Q: The target is a bacterial four helix bundle protein: MEVFKIFEGVSDWCWEAVSKWPRFAQDTLGRHLVTSADSVNANLVEGDGRYSDPDATKFFVIARGSAREARLWIRRAVKRNLVRGDEGERQIEAIHCGARFLNNLISYRRKSKNRNMVKESSATYSTQQHAEADPFAEVMD

The starting nanobody, numbered sequentially rather than by an antibody scheme, is: QVQLVESGGGLVQPGRSLRLSCAASGYPFVLRYFAWYRQAPGKQRELVASISILGGTKYADSVKGRFTISRDNGKNTVYLQMNSLKPEDTAVYYCNVDREGYWGQGTQVTVSS

A: Every structure and binding outcome here is a computed prediction about the interface, untested by experiment.

Q: What happens with p.Tyr27Asn, p.Tyr33Phe and p.Leu54Ile in the nanobody?

A: In CDR1, Tyr27 grazes target Tyr108 and Tyr125, and Tyr33 rests against target Arg109. In CDR2, Leu54 contacts target Met1, Phe4, Leu44, Val45 and Asp48. Predicted binding is weaker, so the starting design remains the parent sequence. With no reliable pose, the three effects cannot be separated.

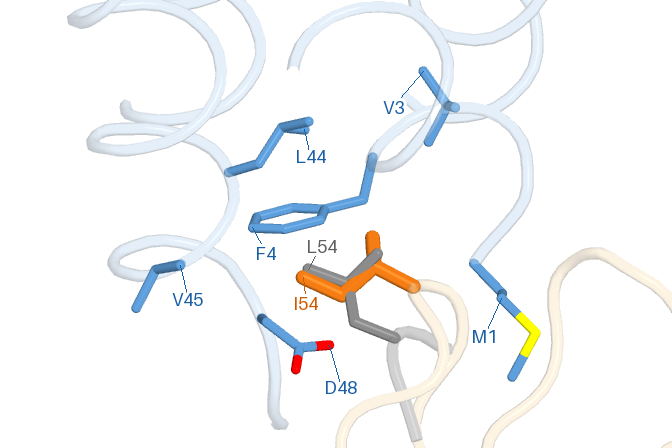
The p.Leu54Ile site, with the old side chain gray, the new one orange, and target residues including Phe4, Val45 and Asp48 blue. The close-ups each come from a single predicted structure, whose polar contacts are dashed; only those that persist from model to model count as bonds in the text.

Q: What about p.Leu31Val with p.Glu100Tyr?

A: Leu31 in CDR1 nestles among target Phe101, Asn104, Leu105 and Tyr108, its backbone hydrogen bonding to Arg109. Glu100 in CDR3 brushes target Ser112. This mutant has much weaker predicted binding and cannot be placed confidently. Valine may be too short for that largely hydrophobic patch, though either mutation could be responsible.

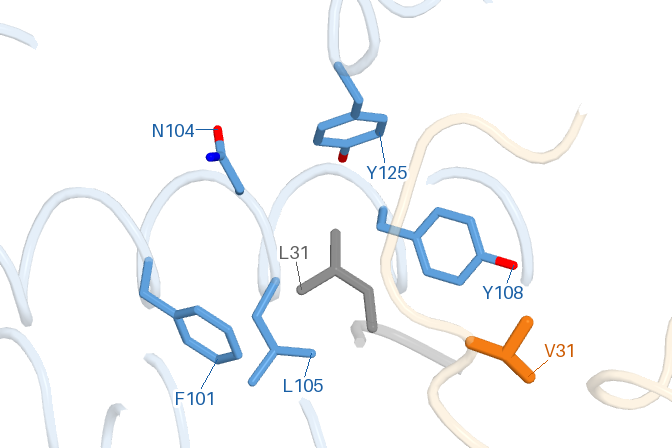
The p.Leu31Val mutation, laid onto the parent pose, near target Phe101, Leu105 and Tyr108.

Q: And p.Leu31Val with p.Arg32Val?

A: Binder Arg32, like Leu31, leans on target Tyr108. Again predicted binding is far weaker, with no dependable pose. The shared mutation casts suspicion on shortening Leu31, without isolating it.

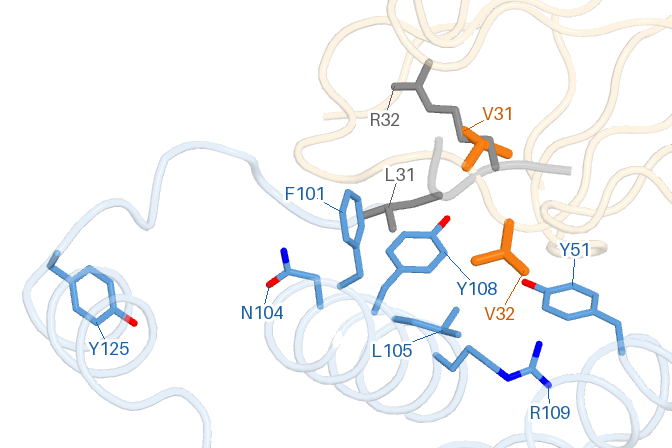
Mutations p.Leu31Val and p.Arg32Val beside target Phe101, Leu105 and Tyr108.

Q: How do p.Leu31Met, p.Tyr33Phe and p.Ser50Asp fare?

A: Binder Leu31 occupies the patch around target Leu105, binder Tyr33 meets target Arg109, and Ser50 in CDR2 has no lasting contact. Together the mutations weaken predicted binding. The pose is uncertain, leaving the cause unexplained.

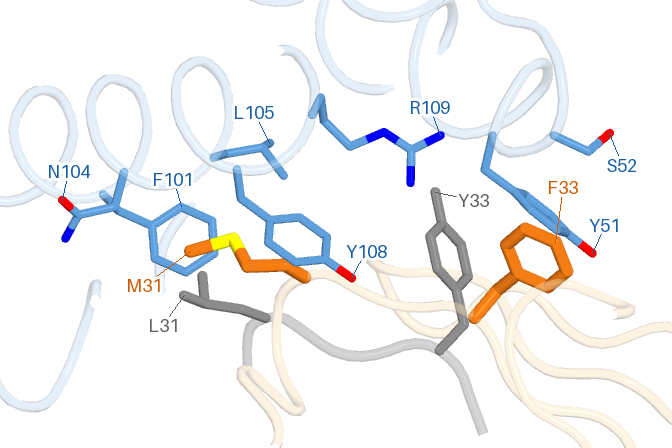
Mutations p.Leu31Met and p.Tyr33Phe with target Phe101, Leu105, Tyr108 and Arg109.

Q: What does p.Pro28Ile do alone?

A: Pro28 in CDR1 has no steady partner on the target. The mutant's predicted binding is weaker, and no clear pose emerges. Proline restricts the backbone, so it may help shape the loop that presents Leu31.

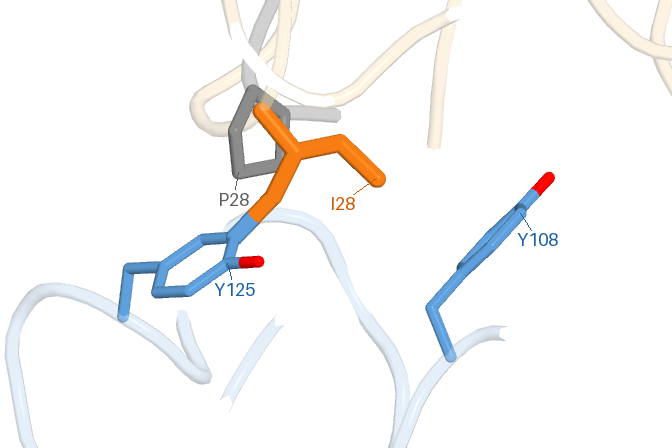
The p.Pro28Ile site with target Tyr108 and Tyr125.

Q: What comes of p.Val30Ala and p.Ser52Thr?

A: Val30 in CDR1 sits against target Phe101, and Ser52 in CDR2 hydrogen bonds to target Asp48. Predicted binding is stronger, and this becomes the parent sequence. Ala30 only skims Phe101, while Thr52 keeps the hydrogen bond and adds packing against Asp48. Threonine's extra methyl may improve the fit, or alanine may relieve crowding.

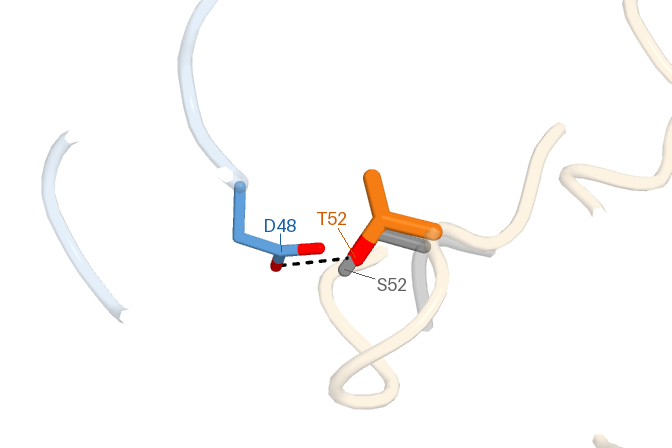
The p.Ser52Thr site with target Asp48.

Q: How about p.Tyr27Asp with p.Ile53Gly?

A: Binder Tyr27 now lightly touches target Asn104, and the backbone of Ile53 in CDR2 hydrogen bonds to target Asp48. Binding is predicted to be much weaker, without a trustworthy pose. Glycine could loosen CDR2, though the new charge in CDR1 may also matter.

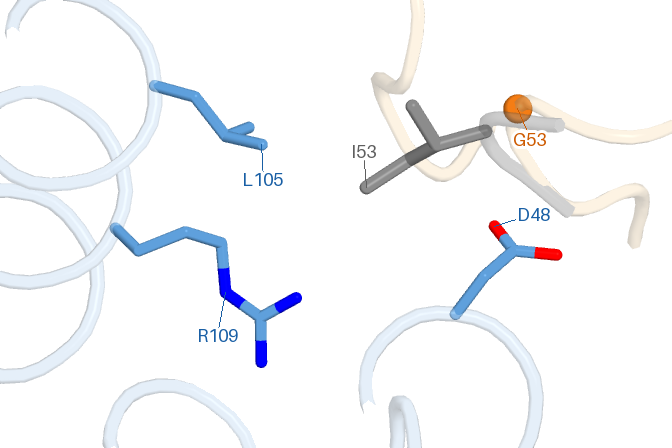
The p.Ile53Gly site with target Asp48, Leu105 and Arg109.

Q: What does p.Leu54Ile do by itself?

A: Binder Leu54 lies against target Leu44, Val45 and Asp48, with a backbone hydrogen bond to Asp48. Predicted binding weakens. Ile54 contacts target Met1, Val45 and Asp48 without that bond, and the nanobody shifts. Despite new packing on target Tyr51 and Leu105, it loses hydrogen bonds to Arg109 and Tyr51 and a salt bridge to Arg109. Branching nearer the backbone may suit this parent's pose poorly.

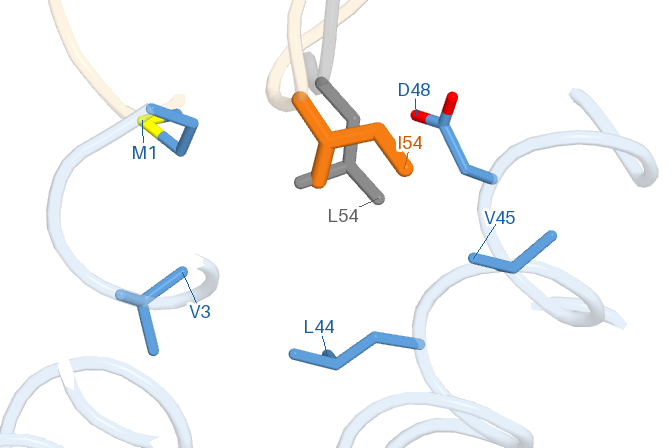
The p.Leu54Ile site among target Met1, Leu44, Val45 and Asp48.

Q: And p.Tyr27Leu?

A: Binder Tyr27 makes only glancing contact with target Asn104. The result is weaker predicted binding. Leu27 grazes target Met117 in a shifted pose, where binder Tyr33 gains target Tyr51, but binder Pro28 and Leu31 leave target Tyr108 and Leu31 loses its bond to target Arg109. The aromatic ring may help position CDR1.

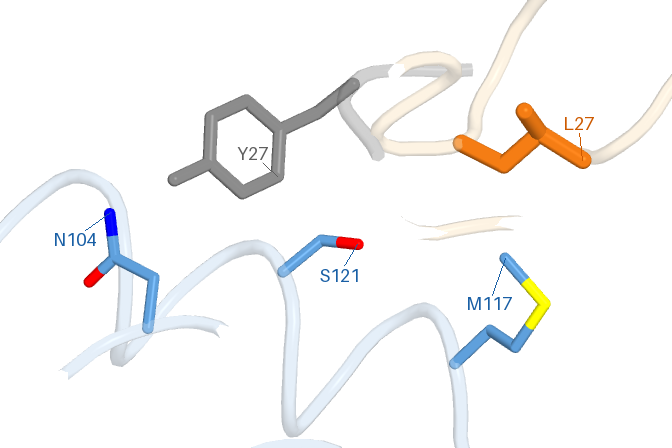
The p.Tyr27Leu site with target Asn104, Met117 and Ser121.

Q: What follows from p.Arg32Gly, p.Tyr33Arg and p.Asp98Glu?

A: Binder Arg32 and CDR3's Asp98 both pack against and hydrogen bond to target Tyr108. Asp98 also forms salt bridges with target Arg109 and Arg115, while binder Tyr33 rests on Arg109. Predicted binding strengthens, making this the parent sequence.

Gly32 and Glu98 have no steady contacts, but Arg33 forms a salt bridge with target Asp53 while lying against the like-charged Arg109. The pose shifts: binder Tyr27 packs against and hydrogen bonds to target Tyr108, binder Ile53 meets target Leu105, and binder Leu31 loses its backbone bond. The new charge pair and repacking may outweigh the losses, though no single mutation can be credited.

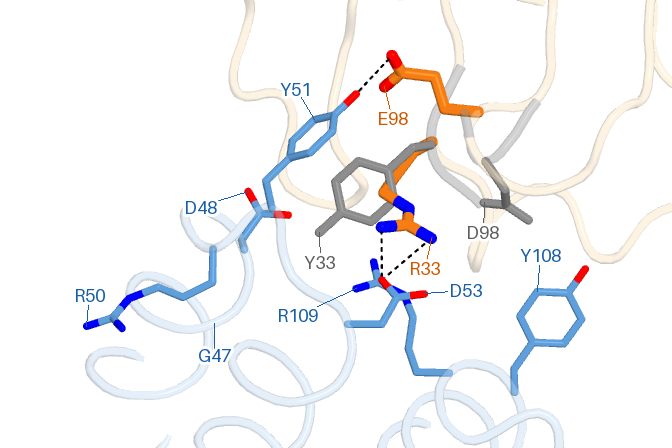
Mutations p.Tyr33Arg and p.Asp98Glu with target Asp53, Tyr108 and Arg109.

Q: What about p.Pro28Asp with p.Gly55Arg?

A: Binder Pro28 sits on target Tyr108, and Gly55 in CDR2 hardly reaches target Met1. The pair gives weaker predicted binding. Arg55 gains a salt bridge to target Glu2, but Asp28 holds no contact. Losing proline's packing and rigidity plausibly costs more than the bridge returns.

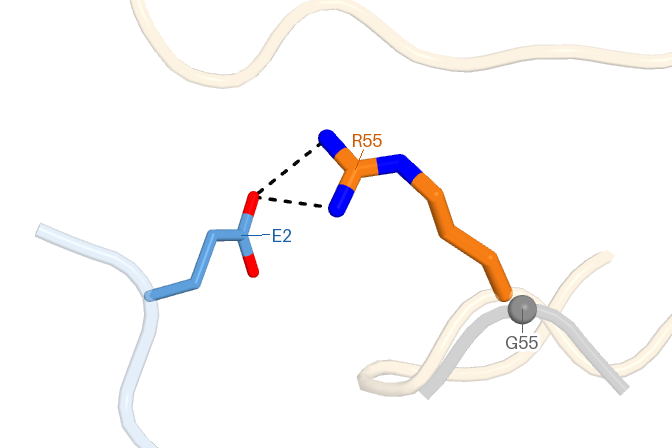
The p.Gly55Arg site with target Glu2.

Q: How does p.Leu54Ile fare in the current parent sequence?

A: Here binder Leu54 contacts target Phe4, Leu44, Val45 and Asp48. Predicted binding is stronger, and the mutation is kept. Ile54 retains all but Leu44, while the backbones of binder positions 53 and 54 lose their hydrogen bonds to Asp48. These contacts do not explain the gain. Since the same mutation hurt earlier, its effect seems to depend on the pose set by other residues.

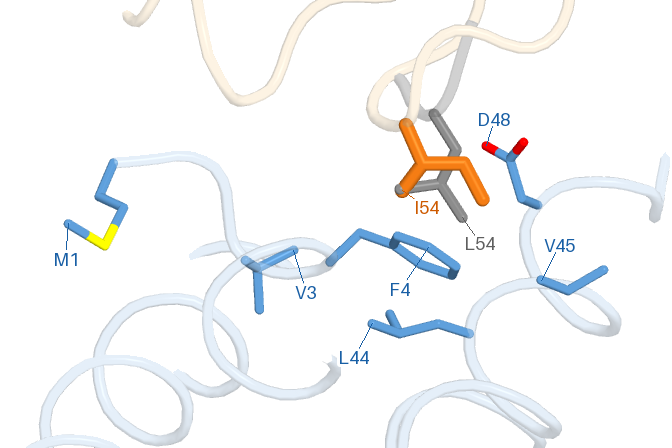
The p.Leu54Ile site among target Phe4, Leu44, Val45 and Asp48.

Q: What does the reversion p.Glu98Asp do?

A: Binder Glu98 has no persistent target contact. Predicted binding becomes much weaker. Asp98 regains its salt bridge to target Arg109, and the backbone bonds of binder Leu31 and Ile53 return, but binder Glu100 loses a hydrogen bond to target Tyr108. The longer glutamate may support a better CDR3 arrangement, though the contacts hardly account for so large a drop.

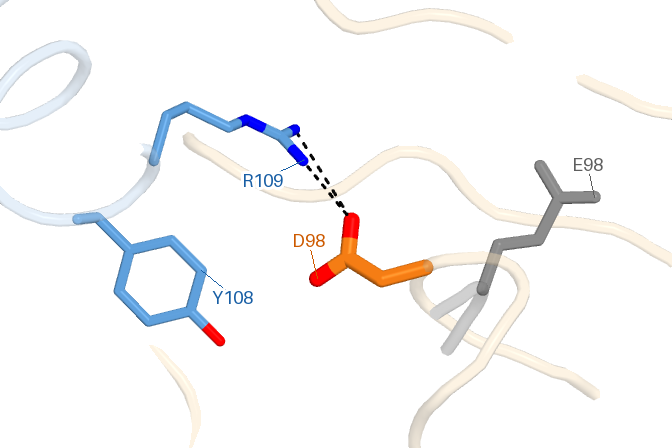
The p.Glu98Asp site with target Tyr108 and Arg109.

Q: And p.Tyr27Gln, p.Ala30Leu and p.Ile53Arg together?

A: Binder Tyr27 engages target Tyr108, Ala30 skims target Phe101, and Ile53 presses on target Leu105. This mutant is far weaker in predicted binding and has no settled pose. Removing a ring, adding bulk and putting a charge beside leucine could each contribute.

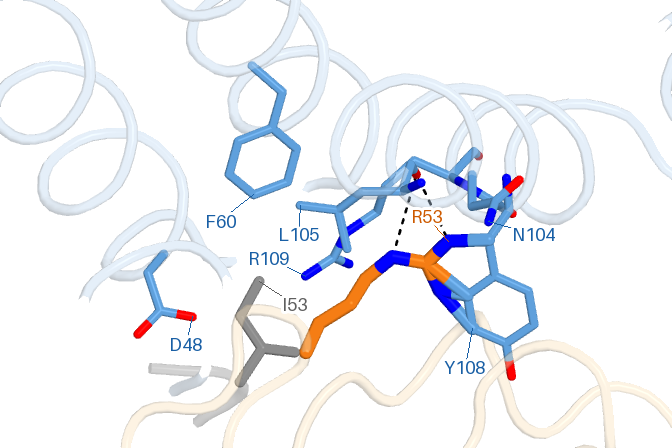
The p.Ile53Arg site with target Asp48, Phe60, Leu105 and Arg109.

Q: What about p.Ala30Leu alone?

A: Binder Ala30 just reaches target Phe101. Much weaker predicted binding follows, with no reliable placement. Since valine is accommodated earlier and alanine is carried forward, leucine probably exceeds the available room.

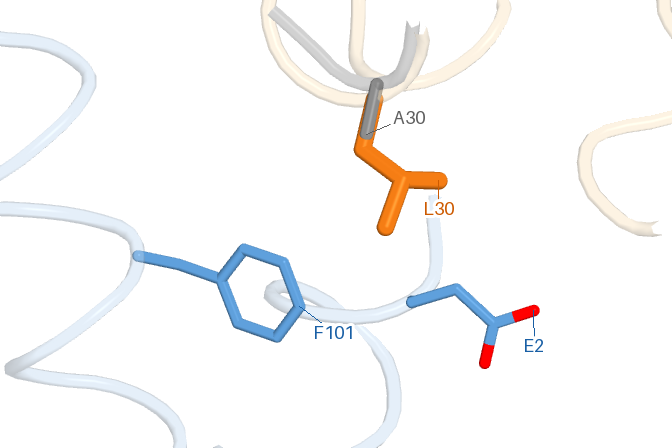
The p.Ala30Leu site with target Glu2 and Phe101.

Q: How do p.Leu31Tyr, p.Thr52Ser and p.Ile54Val turn out?

A: Binder Leu31 fills the patch around target Leu105, Thr52 bonds to target Asp48, and Ile54 covers target Phe4, Val45 and Asp48. Predicted binding is far weaker, and the pose is unresolved. Tyrosine may be too bulky, while the other mutations each trim a carbon from a packing side chain.

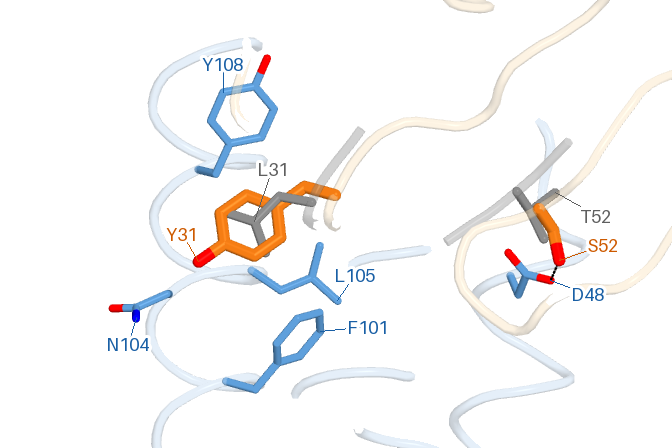
Mutations p.Leu31Tyr and p.Thr52Ser with target Asp48, Phe101, Leu105 and Tyr108.

Q: What happens with p.Thr52Asn?

A: Binder Thr52 both hydrogen bonds to and packs against target Asp48. The prediction is much weaker binding, with no convincing pose. Serine and threonine each offer a hydroxyl close to the backbone, a geometry that asparagine's longer amide probably cannot reproduce.

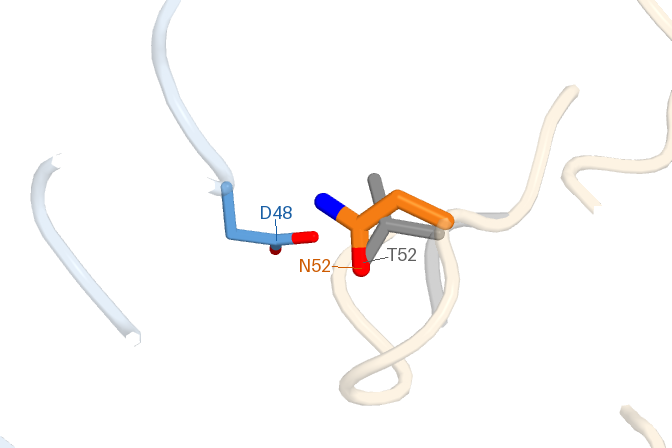
The p.Thr52Asn mutation, laid onto the parent pose, beside target Asp48.

Q: And p.Gly55Ser with p.Gly56Arg?

A: In CDR2, Gly55 has no stable contact and Gly56 brushes target Asp48. Predicted binding comes out stronger, so both mutations join the parent sequence. Ser55 hydrogen bonds to target Glu2 through backbone and side chain. Arg56 forms a salt bridge with target Asp48 and a hydrogen bond to the backbone of target Val45. Both appear to complement this acidic area, though their separate shares are unknown.

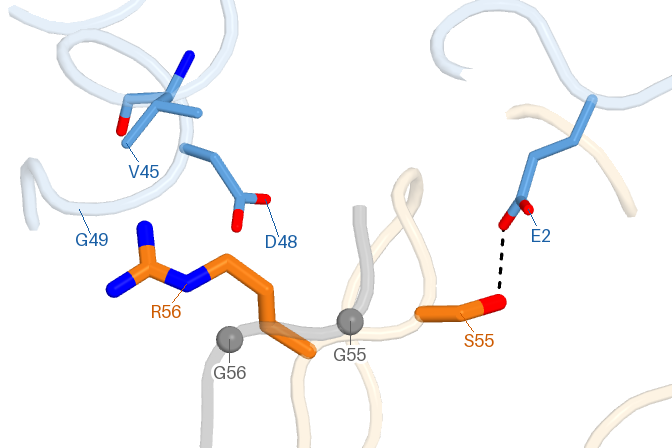
Mutations p.Gly55Ser and p.Gly56Arg with target Glu2, Val45 and Asp48.

Q: Which design is best overall?

A: That latest mutant, carrying p.Val30Ala, p.Arg32Gly, p.Tyr33Arg, p.Ser52Thr, p.Leu54Ile, p.Gly55Ser, p.Gly56Arg and p.Asp98Glu. Its modelled interface is confident, and its predicted binding is far stronger than the starting nanobody's. Its sequence is: QVQLVESGGGLVQPGRSLRLSCAASGYPFALGRFAWYRQAPGKQRELVASITIISRTKYADSVKGRFTISRDNGKNTVYLQMNSLKPEDTAVYYCNVEREGYWGQGTQVTVSS

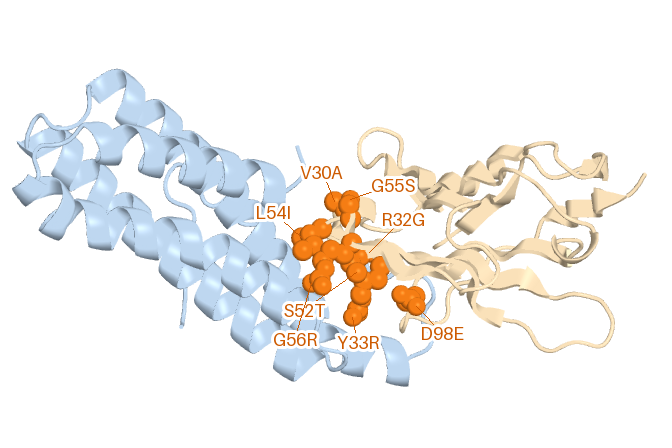
The whole final complex, with the target pale blue, the binder pale orange and side chains that differ from the start as orange spheres.

Q: What does this target want from a binder?

A: The predictions favor hydrophobic coverage of the target helix bearing Phe101, Leu105 and Tyr108, supplied by binder Tyr27, Pro28, Leu31 and Ile53, with a small residue at position 30. Binder Ile54 covers target Phe4 and Val45, though it beats leucine only in the later background.

They also favor polar partners for the target's acids: binder Thr52 and Arg56 for Asp48, Ser55 for Glu2, and Arg33 for Asp53. In CDR3, Arg99 holds target Tyr51, Glu100 engages target Tyr108 and Arg115, and position 98 does better as glutamate despite lacking steady contact.

They disfavor leucine at binder positions 27 and 30, asparagine at 52, and replacing Pro28. Every mutant that replaces Leu31 also fares worse, although always alongside other mutations. An added salt bridge is not enough to ensure stronger predicted binding.